The binder covered a mostly helical surface of a bacterial Maf-like protein, where a patch of leucine, phenylalanine and alanine side chains was bordered by lysines and polar loops. It was a 90-residue minibinder that met this target with its first and third helices.

Target sequence: MKIVVCGSMTNFLKMLKLKKELGTLGHKVILPNPDTDDQLKEIAANKYVDTHQIKIKYDYIRKHYNHIVEADCVLIANYDKNRTKNYVGGNSFLEMGFAYSMNKPIFLLNPIPEIDFYYHEMVAMQPIILNGDLKLLESLSKPYTKPLTTTTKSIFTQP

Starting binder sequence: SARAERIAEYREFLRDMLGADVYERALARALEVLGGDDDDDDDDEDVLEEALAAIALNVIRHFLNGDDSDVITIVIRNKDGERVVFRFRL

Structure prediction before any mutation:
Amino acid sequence: MKIVVCGSMTNFLKMLKLKKELGTLGHKVILPNPDTDDQLKEIAANKYVDTHQIKIKYDYIRKHYNHIVEADCVLIANYDKNRTKNYVGGNSFLEMGFAYSMNKPIFLLNPIPEIDFYYHEMVAMQPIILNGDLKLLESLSKPYTKPLTTTTKSIFTQP
Amino acid sequence: SARAERIAEYREFLRDMLGADVYERALARALEVLGGDDDDDDDDEDVLEEALAAIALNVIRHFLNGDDSDVITIVIRNKDGERVVFRFRL
Repeated sequence: MKIVVCGSMTNFLKMLKLKKELGTLGHKVILPNPDTDDQLKEIAANKYVDTHQIKIKYDYIRKHYNHIVEADCVLIANYDKNRTKNYVGGNSFLEMGFAYSMNKPIFLLNPIPEIDFYYHEMVAMQPIILNGDLKLLESLSKPYTKPLTTTTKSIFTQP
Repeated sequence: SARAERIAEYREFLRDMLGADVYERALARALEVLGGDDDDDDDDEDVLEEALAAIALNVIRHFLNGDDSDVITIVIRNKDGERVVFRFRL
């Protein structure tokens, strides 16, 4: 599959490792790319800080939207950030919405975070939780056979 | 300490991306290039962090631009500003 990985740039190294792992499984992965060589150097030195000024200057929202248009699915790399477990930031939440509107599968690497402002919206978009098991993406690359009926086989995979 | 935790995280990351053998060889070469002299004013952790950051920059460039090559090129600038180039098969 062609997968757009979304996540905080503070976890860029973890997302790069994820890209390598998904590549060994045969997936093509698009990451949030740093725009300049100076940003790469800051990331390499663990000094990178993401700000709203950079998002406006480089039009990251439209850039990420266009990546999702070309992809098969979105994978939210919701690693811990500071004191928040399984963090989903505003950018990642927005990109879940983009994928949802395009009828593209939404995967979360980890369980949905308990973020009061948009927890129910994330649940309502029906993401598929990998819990670190990347092989679940492989099984879903085959013809989708999930029941569209009211029959529920497993409620722990769909909150 | 926070510094020690960052160093450990970068070691683990680079070991995961390169494999143990390539990681150890790349680090040894980077420490030679950046450490140069046996200078007690240079903190061993300062040189180590600089080496890890230099390797990390090249690893990021390699995997971010795709991996249609199983050879990684690591470029490090020595104290004189000269480029020292190492190549490893992954």

Binder Ile60 sat amid target Phe12, Leu13, Leu16, Leu40 and Ala44. To one side, binder Asp16, Met17 and Phe63 met the stretch from target Leu16 to Lys20. To the other, binder Tyr10 reached target Asn46.

All structures and binding changes here were computed predictions, not measurements. Each variant carried substitutions in the binder and was compared with the working design, the best one up to that point.

## Variant 1: the first helix

What was modeled here was Arg6Leu + Tyr10Leu, and it appeared to enhance binding. Tyr10 had touched target Leu13 and hydrogen-bonded to the backbone of Ile43, Ala44 and Asn46, whereas the smaller leucine lay against Ala45 and Asn46. Position 6 went from grazing target Asn46 to making a backbone hydrogen bond with it. Binder Glu9 also bonded to Asn46, and binder Glu49 paired with target Lys47, suggesting a better fit along this loop. Both substitutions were kept.

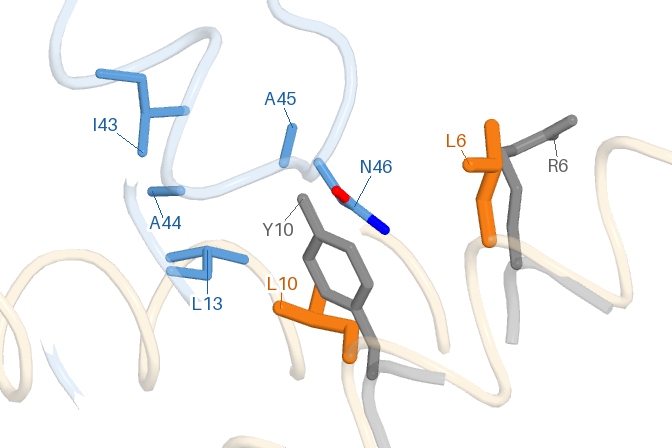
Tyr10Leu and Arg6Leu near target Leu13 and Ile43 to Asn46, with old side chains gray, new ones orange and target residues blue. Here and below, any dashes link polar atoms that lie close in one sampled model; the discussion ignores those that don't recur across predictions.

## Variant 2: positions 53 and 64

The Ala53Tyr + Leu64Asn variant was predicted to bind far worse. Leu64 had rested against target Phe12, Leu31 and Asn33, but polar asparagine only skimmed that region. Tyr53 reached beyond target Ala45 to Lys41 and Ala44, while the first helix lost its hydrogen bonds to Asn46. Either lost hydrophobic packing or added bulk could have been responsible.

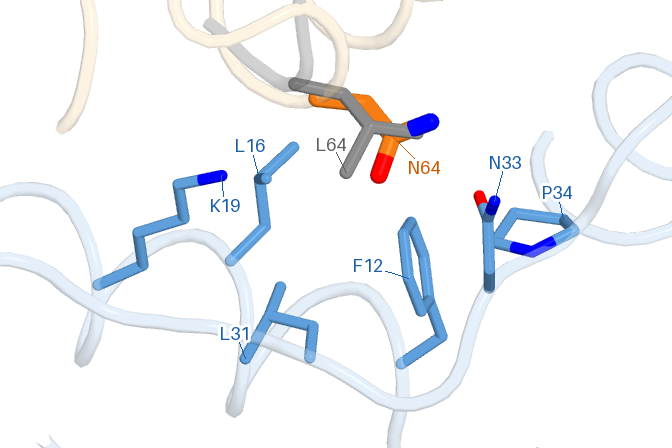
Leu64Asn beside target Phe12, Leu31, Asn33 and Pro34.

## Variant 3: around two phenylalanines

Following Leu6Ser + Phe13His + Glu49Asp + Phe63His, the target was expected to be bound far more weakly. The two phenylalanines had covered target Leu13, Leu16 and Lys20, and the more polar histidines probably suited those carbon-rich side chains poorly. The binder could not be placed reliably, so its new contacts were unknown.

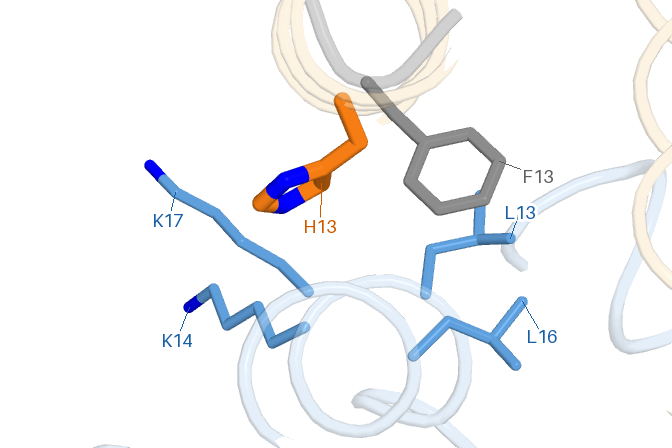
Phe13His near target Leu13, Lys14, Leu16 and Lys17.

## Variant 4: positions 56 and 60

For the binder carrying Ala56Gln + Ile60Asp, predicted association was strongly disfavored. Ala56 had fitted against target Ala44, and Ile60 had filled the hydrophobic center. No dependable arrangement emerged, but burying a carboxylate among nonpolar residues would likely cost it its water without supplying a partner.

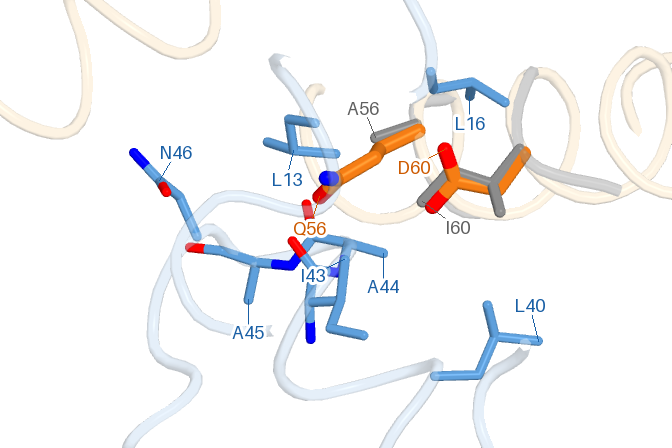
Ile60Asp and Ala56Gln, overlaid on the earlier design's pose, near target Leu13, Leu16, Leu40 and Ala44.

## Variant 5: positions 6, 53, 57 and 64

Computationally, the binder carrying Leu6Phe + Ala53Arg + Leu57Met + Leu64Glu bound very unfavorably compared with the working design. Charged side chains replaced nonpolar ones that had faced target Ala45 and Phe12, a plausible cause. With no trustworthy complex to inspect, the four effects could not be separated.

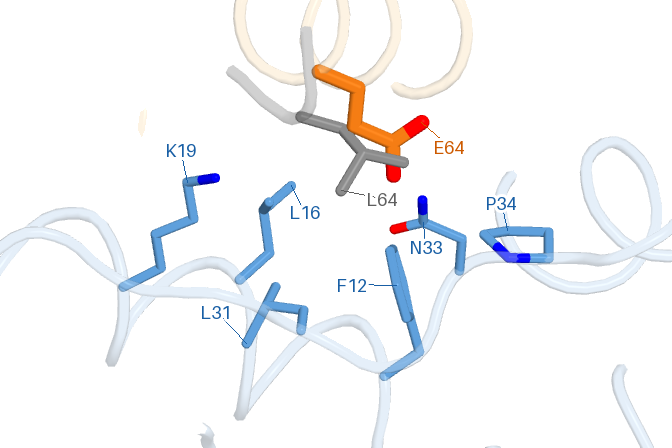
Leu64Glu, overlaid on the earlier design's pose, near target Phe12, Lys19 and Leu31.

## Variant 6: positions 49 and 66

The change modeled next, Glu49Asp + Gly66Asp, appeared to improve binding. The shorter Asp49 gave up the salt bridge to target Lys47, loop position 66 had no lasting contact before or after, and binder Arg61 stopped touching target Leu40. These contacts did not explain the gain. Both substitutions entered the working design.

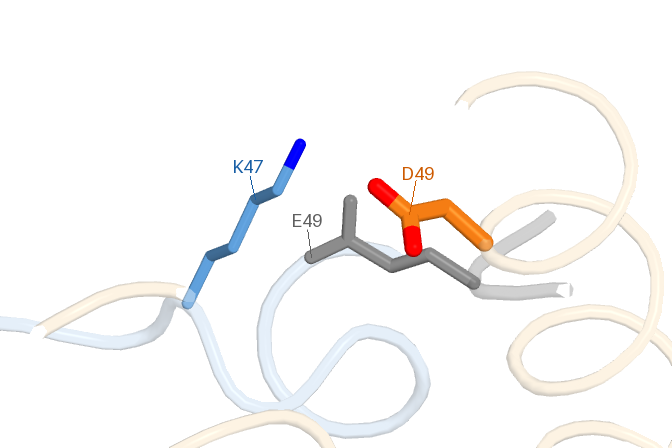
Glu49Asp beside target Lys47.

## Variant 7: positions 23 and 77

The Tyr23Phe + Arg77Pro variant bound about equally well, by prediction. Neither site, in the second helix and first strand respectively, made sustained contact with the target in either form. The working design stayed as it was.

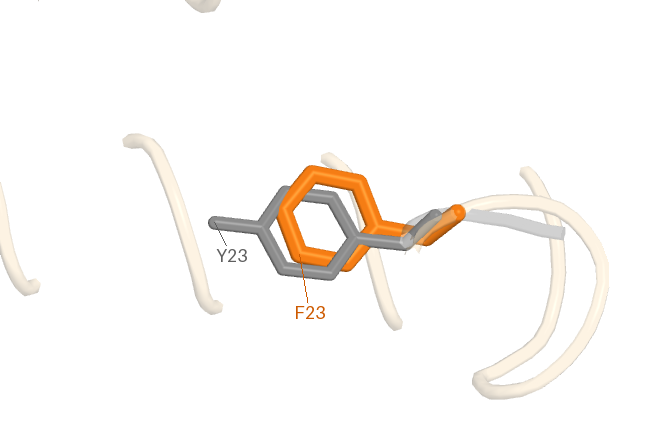
Tyr23Phe, with no target residue close enough to draw.

## Variant 8: positions 6, 16, 53 and 64

After Leu6Tyr + Asp16Met + Ala53Asp + Leu64Ile, the target was predicted to be bound less well. Met16 still touched target Lys17 but could not keep aspartate's salt bridge, and Asp53 put a charge against target Ala45. Tyr6 hydrogen-bonded to the backbone of target Ala44, while binder Glu9 and Leu10 lost their hold on Asn46. These costs apparently outweighed any benefit from Ile64, which traded target Leu31 for Asn33, Pro34 and Lys19.

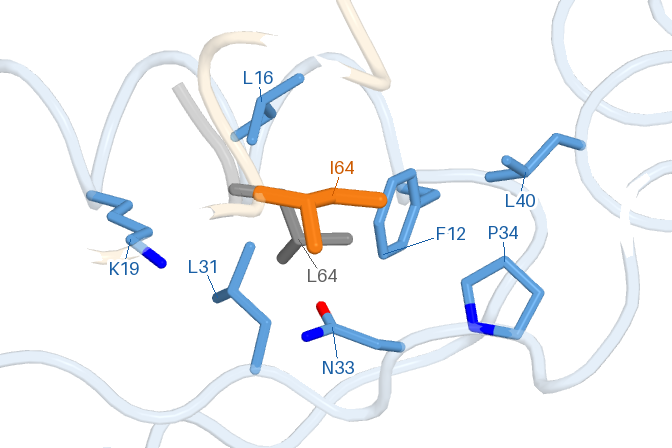
Leu64Ile among target Phe12, Lys19, Leu31, Asn33 and Pro34.

## Variant 9: positions 6, 53, 63 and 64

With Leu6Val + Ala53Ser + Phe63Asn + Leu64Met, modeled association was disfavored relative to the working design. Val6 and Ser53 preserved the contacts with target Asn46 and Ala45, and Met64 exchanged target Leu31 for Asn33 and Pro34. Asn63 kept target Leu16 but lost Lys20, making removal of the aromatic ring a reasonable suspect.

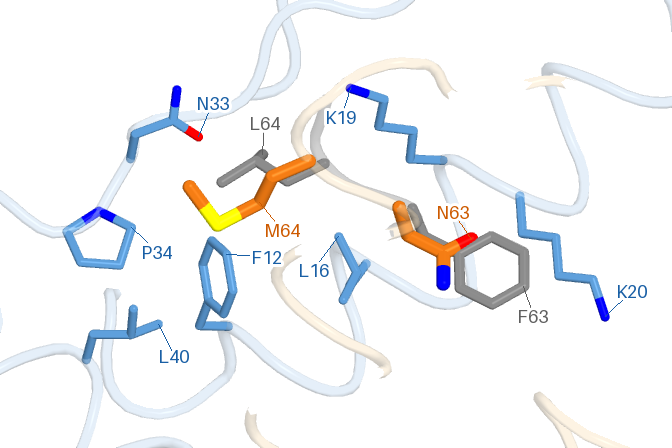
Leu64Met and Phe63Asn near target Phe12, Leu16, Lys20, Asn33 and Pro34.

## Variant 10: positions 4, 6, 64 and 89

In the computation, the binder carrying Ala4Arg + Leu6Arg + Leu64Met + Arg89Pro bound more favorably than the working design. The restored Arg6 kept the backbone hydrogen bond to target Asn46, added a bond to the backbone of Ala45, and lay along Asn46 and Lys47 despite the lysine's like charge. Flexible Met64 stayed on target Phe12, left Leu31 for Asn33 and Pro34, and made a backbone hydrogen bond with Lys19. Binder Arg61 regained target Leu40.

Positions 4 and 89 had no stable contacts, so 6 and 64 were the likelier contributors, although Met64 had also appeared in the unfavorable variant 9. All four substitutions were carried forward.

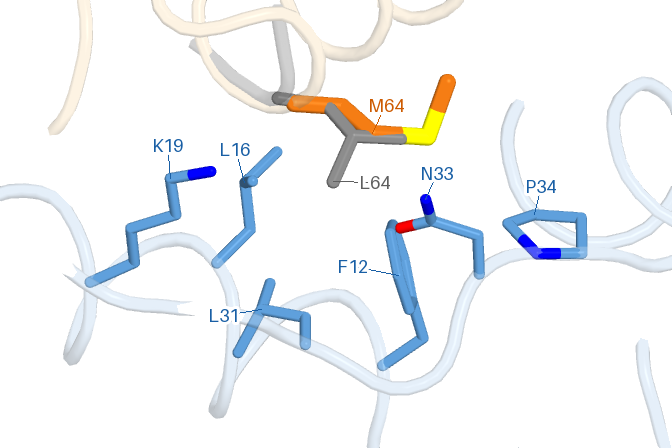
Leu64Met among target Phe12, Lys19, Leu31, Asn33 and Pro34.

## Variant 11: positions 6, 52, 60 and 66

Modeled in this case was Arg6Lys + Leu52Met + Ile60Leu + Asp66Asn, which appeared to impair binding. Lys6 lost arginine's contacts with target Ala45 and Lys47, and Leu60, branched differently from isoleucine, missed target Phe12. Asp66 had by now formed a salt bridge with target Lys19, which neutral asparagine could not maintain. Position 52 remained out of contact. Several conservative changes may thus have added up.

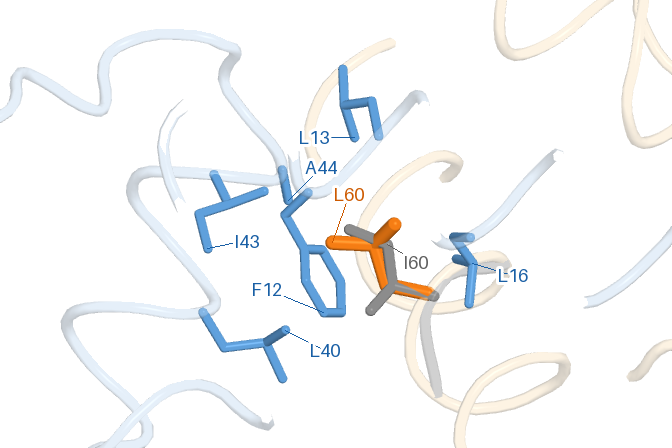
Ile60Leu near target Phe12, Leu13, Leu16, Leu40, Ile43 and Ala44.

## Variant 12: positions 9, 16, 56 and 60

The Glu9Asn + Asp16Thr + Ala56Leu + Ile60Phe variant was expected to bind far worse. Leu56 and Phe60 touched the same target residues as their smaller predecessors, yet binder positions 6 and 9 both lost target Asn46. Thr16 also forfeited the salt bridge to target Lys17. Extra bulk in the center may have displaced the edge of the interface, compounding the loss of two acidic side chains.

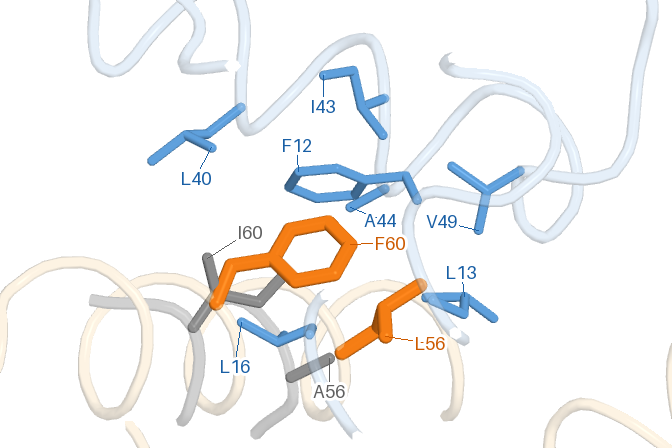
Ile60Phe and Ala56Leu near target Phe12, Leu13, Leu40 and Ala44.

## Variant 13: positions 6, 56, 57 and 63

Following Arg6Glu + Ala56Trp + Leu57Ile + Phe63Glu, predicted binding fell sharply, and the binder found no reliable placement. Ala56 and Leu57 had both adjoined target Ala44, where tryptophan probably lacked room. The glutamates also replaced the arginine at the target's Asn46 loop and the ring over its Leu16.

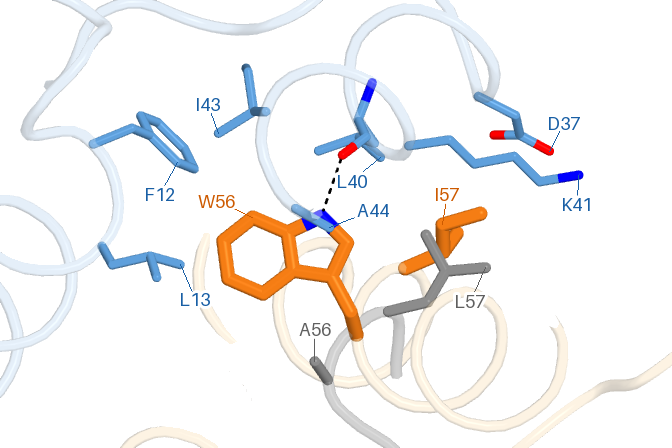
Ala56Trp and Leu57Ile near target Leu40, Lys41, Ile43 and Ala44.

## Variant 14: positions 43 and 87

For the binder carrying Asp43Glu + Arg87Thr, computed association was on par with the working design. Neither position, in the third helix and second strand respectively, engaged the target consistently before or after. The substitutions were not retained.

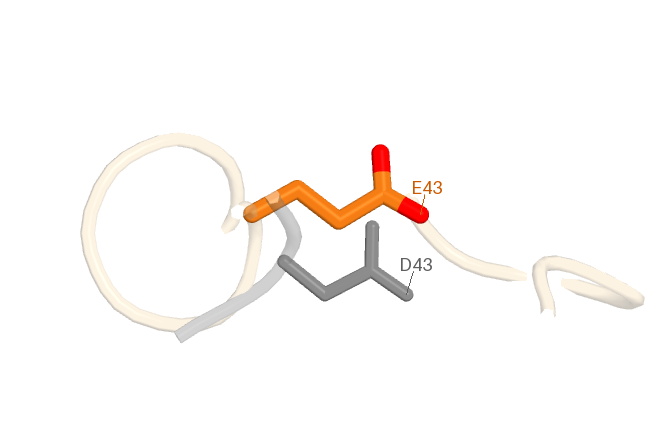
Asp43Glu, with no target residue near enough to show.

## Variant 15: positions 60 and 64

Computationally, the binder carrying Ile60Val + Met64Arg bound unfavorably compared with the working design. Valine, just one carbon smaller, retained only target Leu16 from the broad patch that isoleucine had covered. Arg64 kept target Phe12 and Lys19 but lost Asn33 and Pro34. Thinner packing at either site could account for the decline.

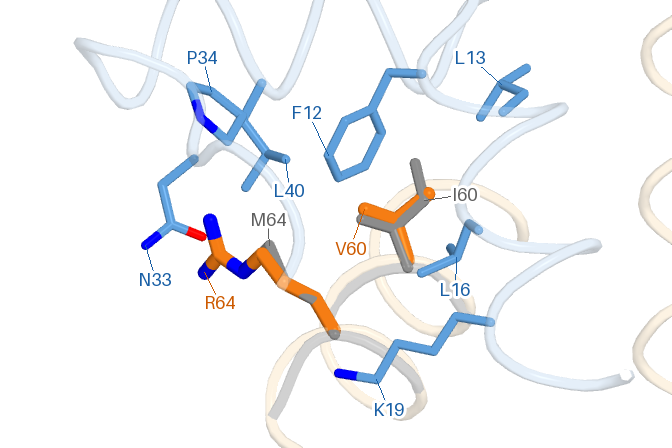
Ile60Val and Met64Arg near target Phe12, Leu16, Lys19, Asn33 and Pro34.

## The resulting design

Variant 10 was the best overall, with predicted binding far better than at the start. Its net substitutions were Ala4Arg + Tyr10Leu + Glu49Asp + Leu64Met + Gly66Asp + Arg89Pro.

Final binder sequence: SARRERIAELREFLRDMLGADVYERALARALEVLGGDDDDDDDDEDVLDEALAAIALNVIRHFMNDDDSDVITIVIRNKDGERVVFRFPL

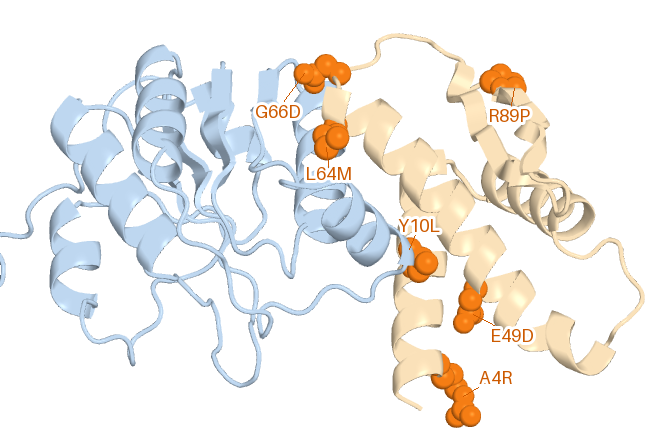
The final complex, with the target pale blue, the binder pale orange and side chains differing from the start as orange spheres.

Because substitutions always came in groups, preferences at single positions remained inferences. The predictions favored a closely fitted hydrophobic center: isoleucine at binder position 60, alanines at 53 and 56 against target Ala45 and Ala44, and leucine at 57 beside target Leu40. They also favored phenylalanines at binder positions 13 and 63 over target Leu16, and a nonpolar methionine or leucine at 64 beside target Phe12.

At the rim, the favored binder held the target's Asn46 loop with Arg6, Glu9 and Leu10, and offered Asp16 and Asp66 to target Lys17 and Lys19. The predictions argued against polar or charged replacements at binder positions 13, 60, 63 and 64, bulky ones at 53 and 56, and even modest reshaping of Ile60.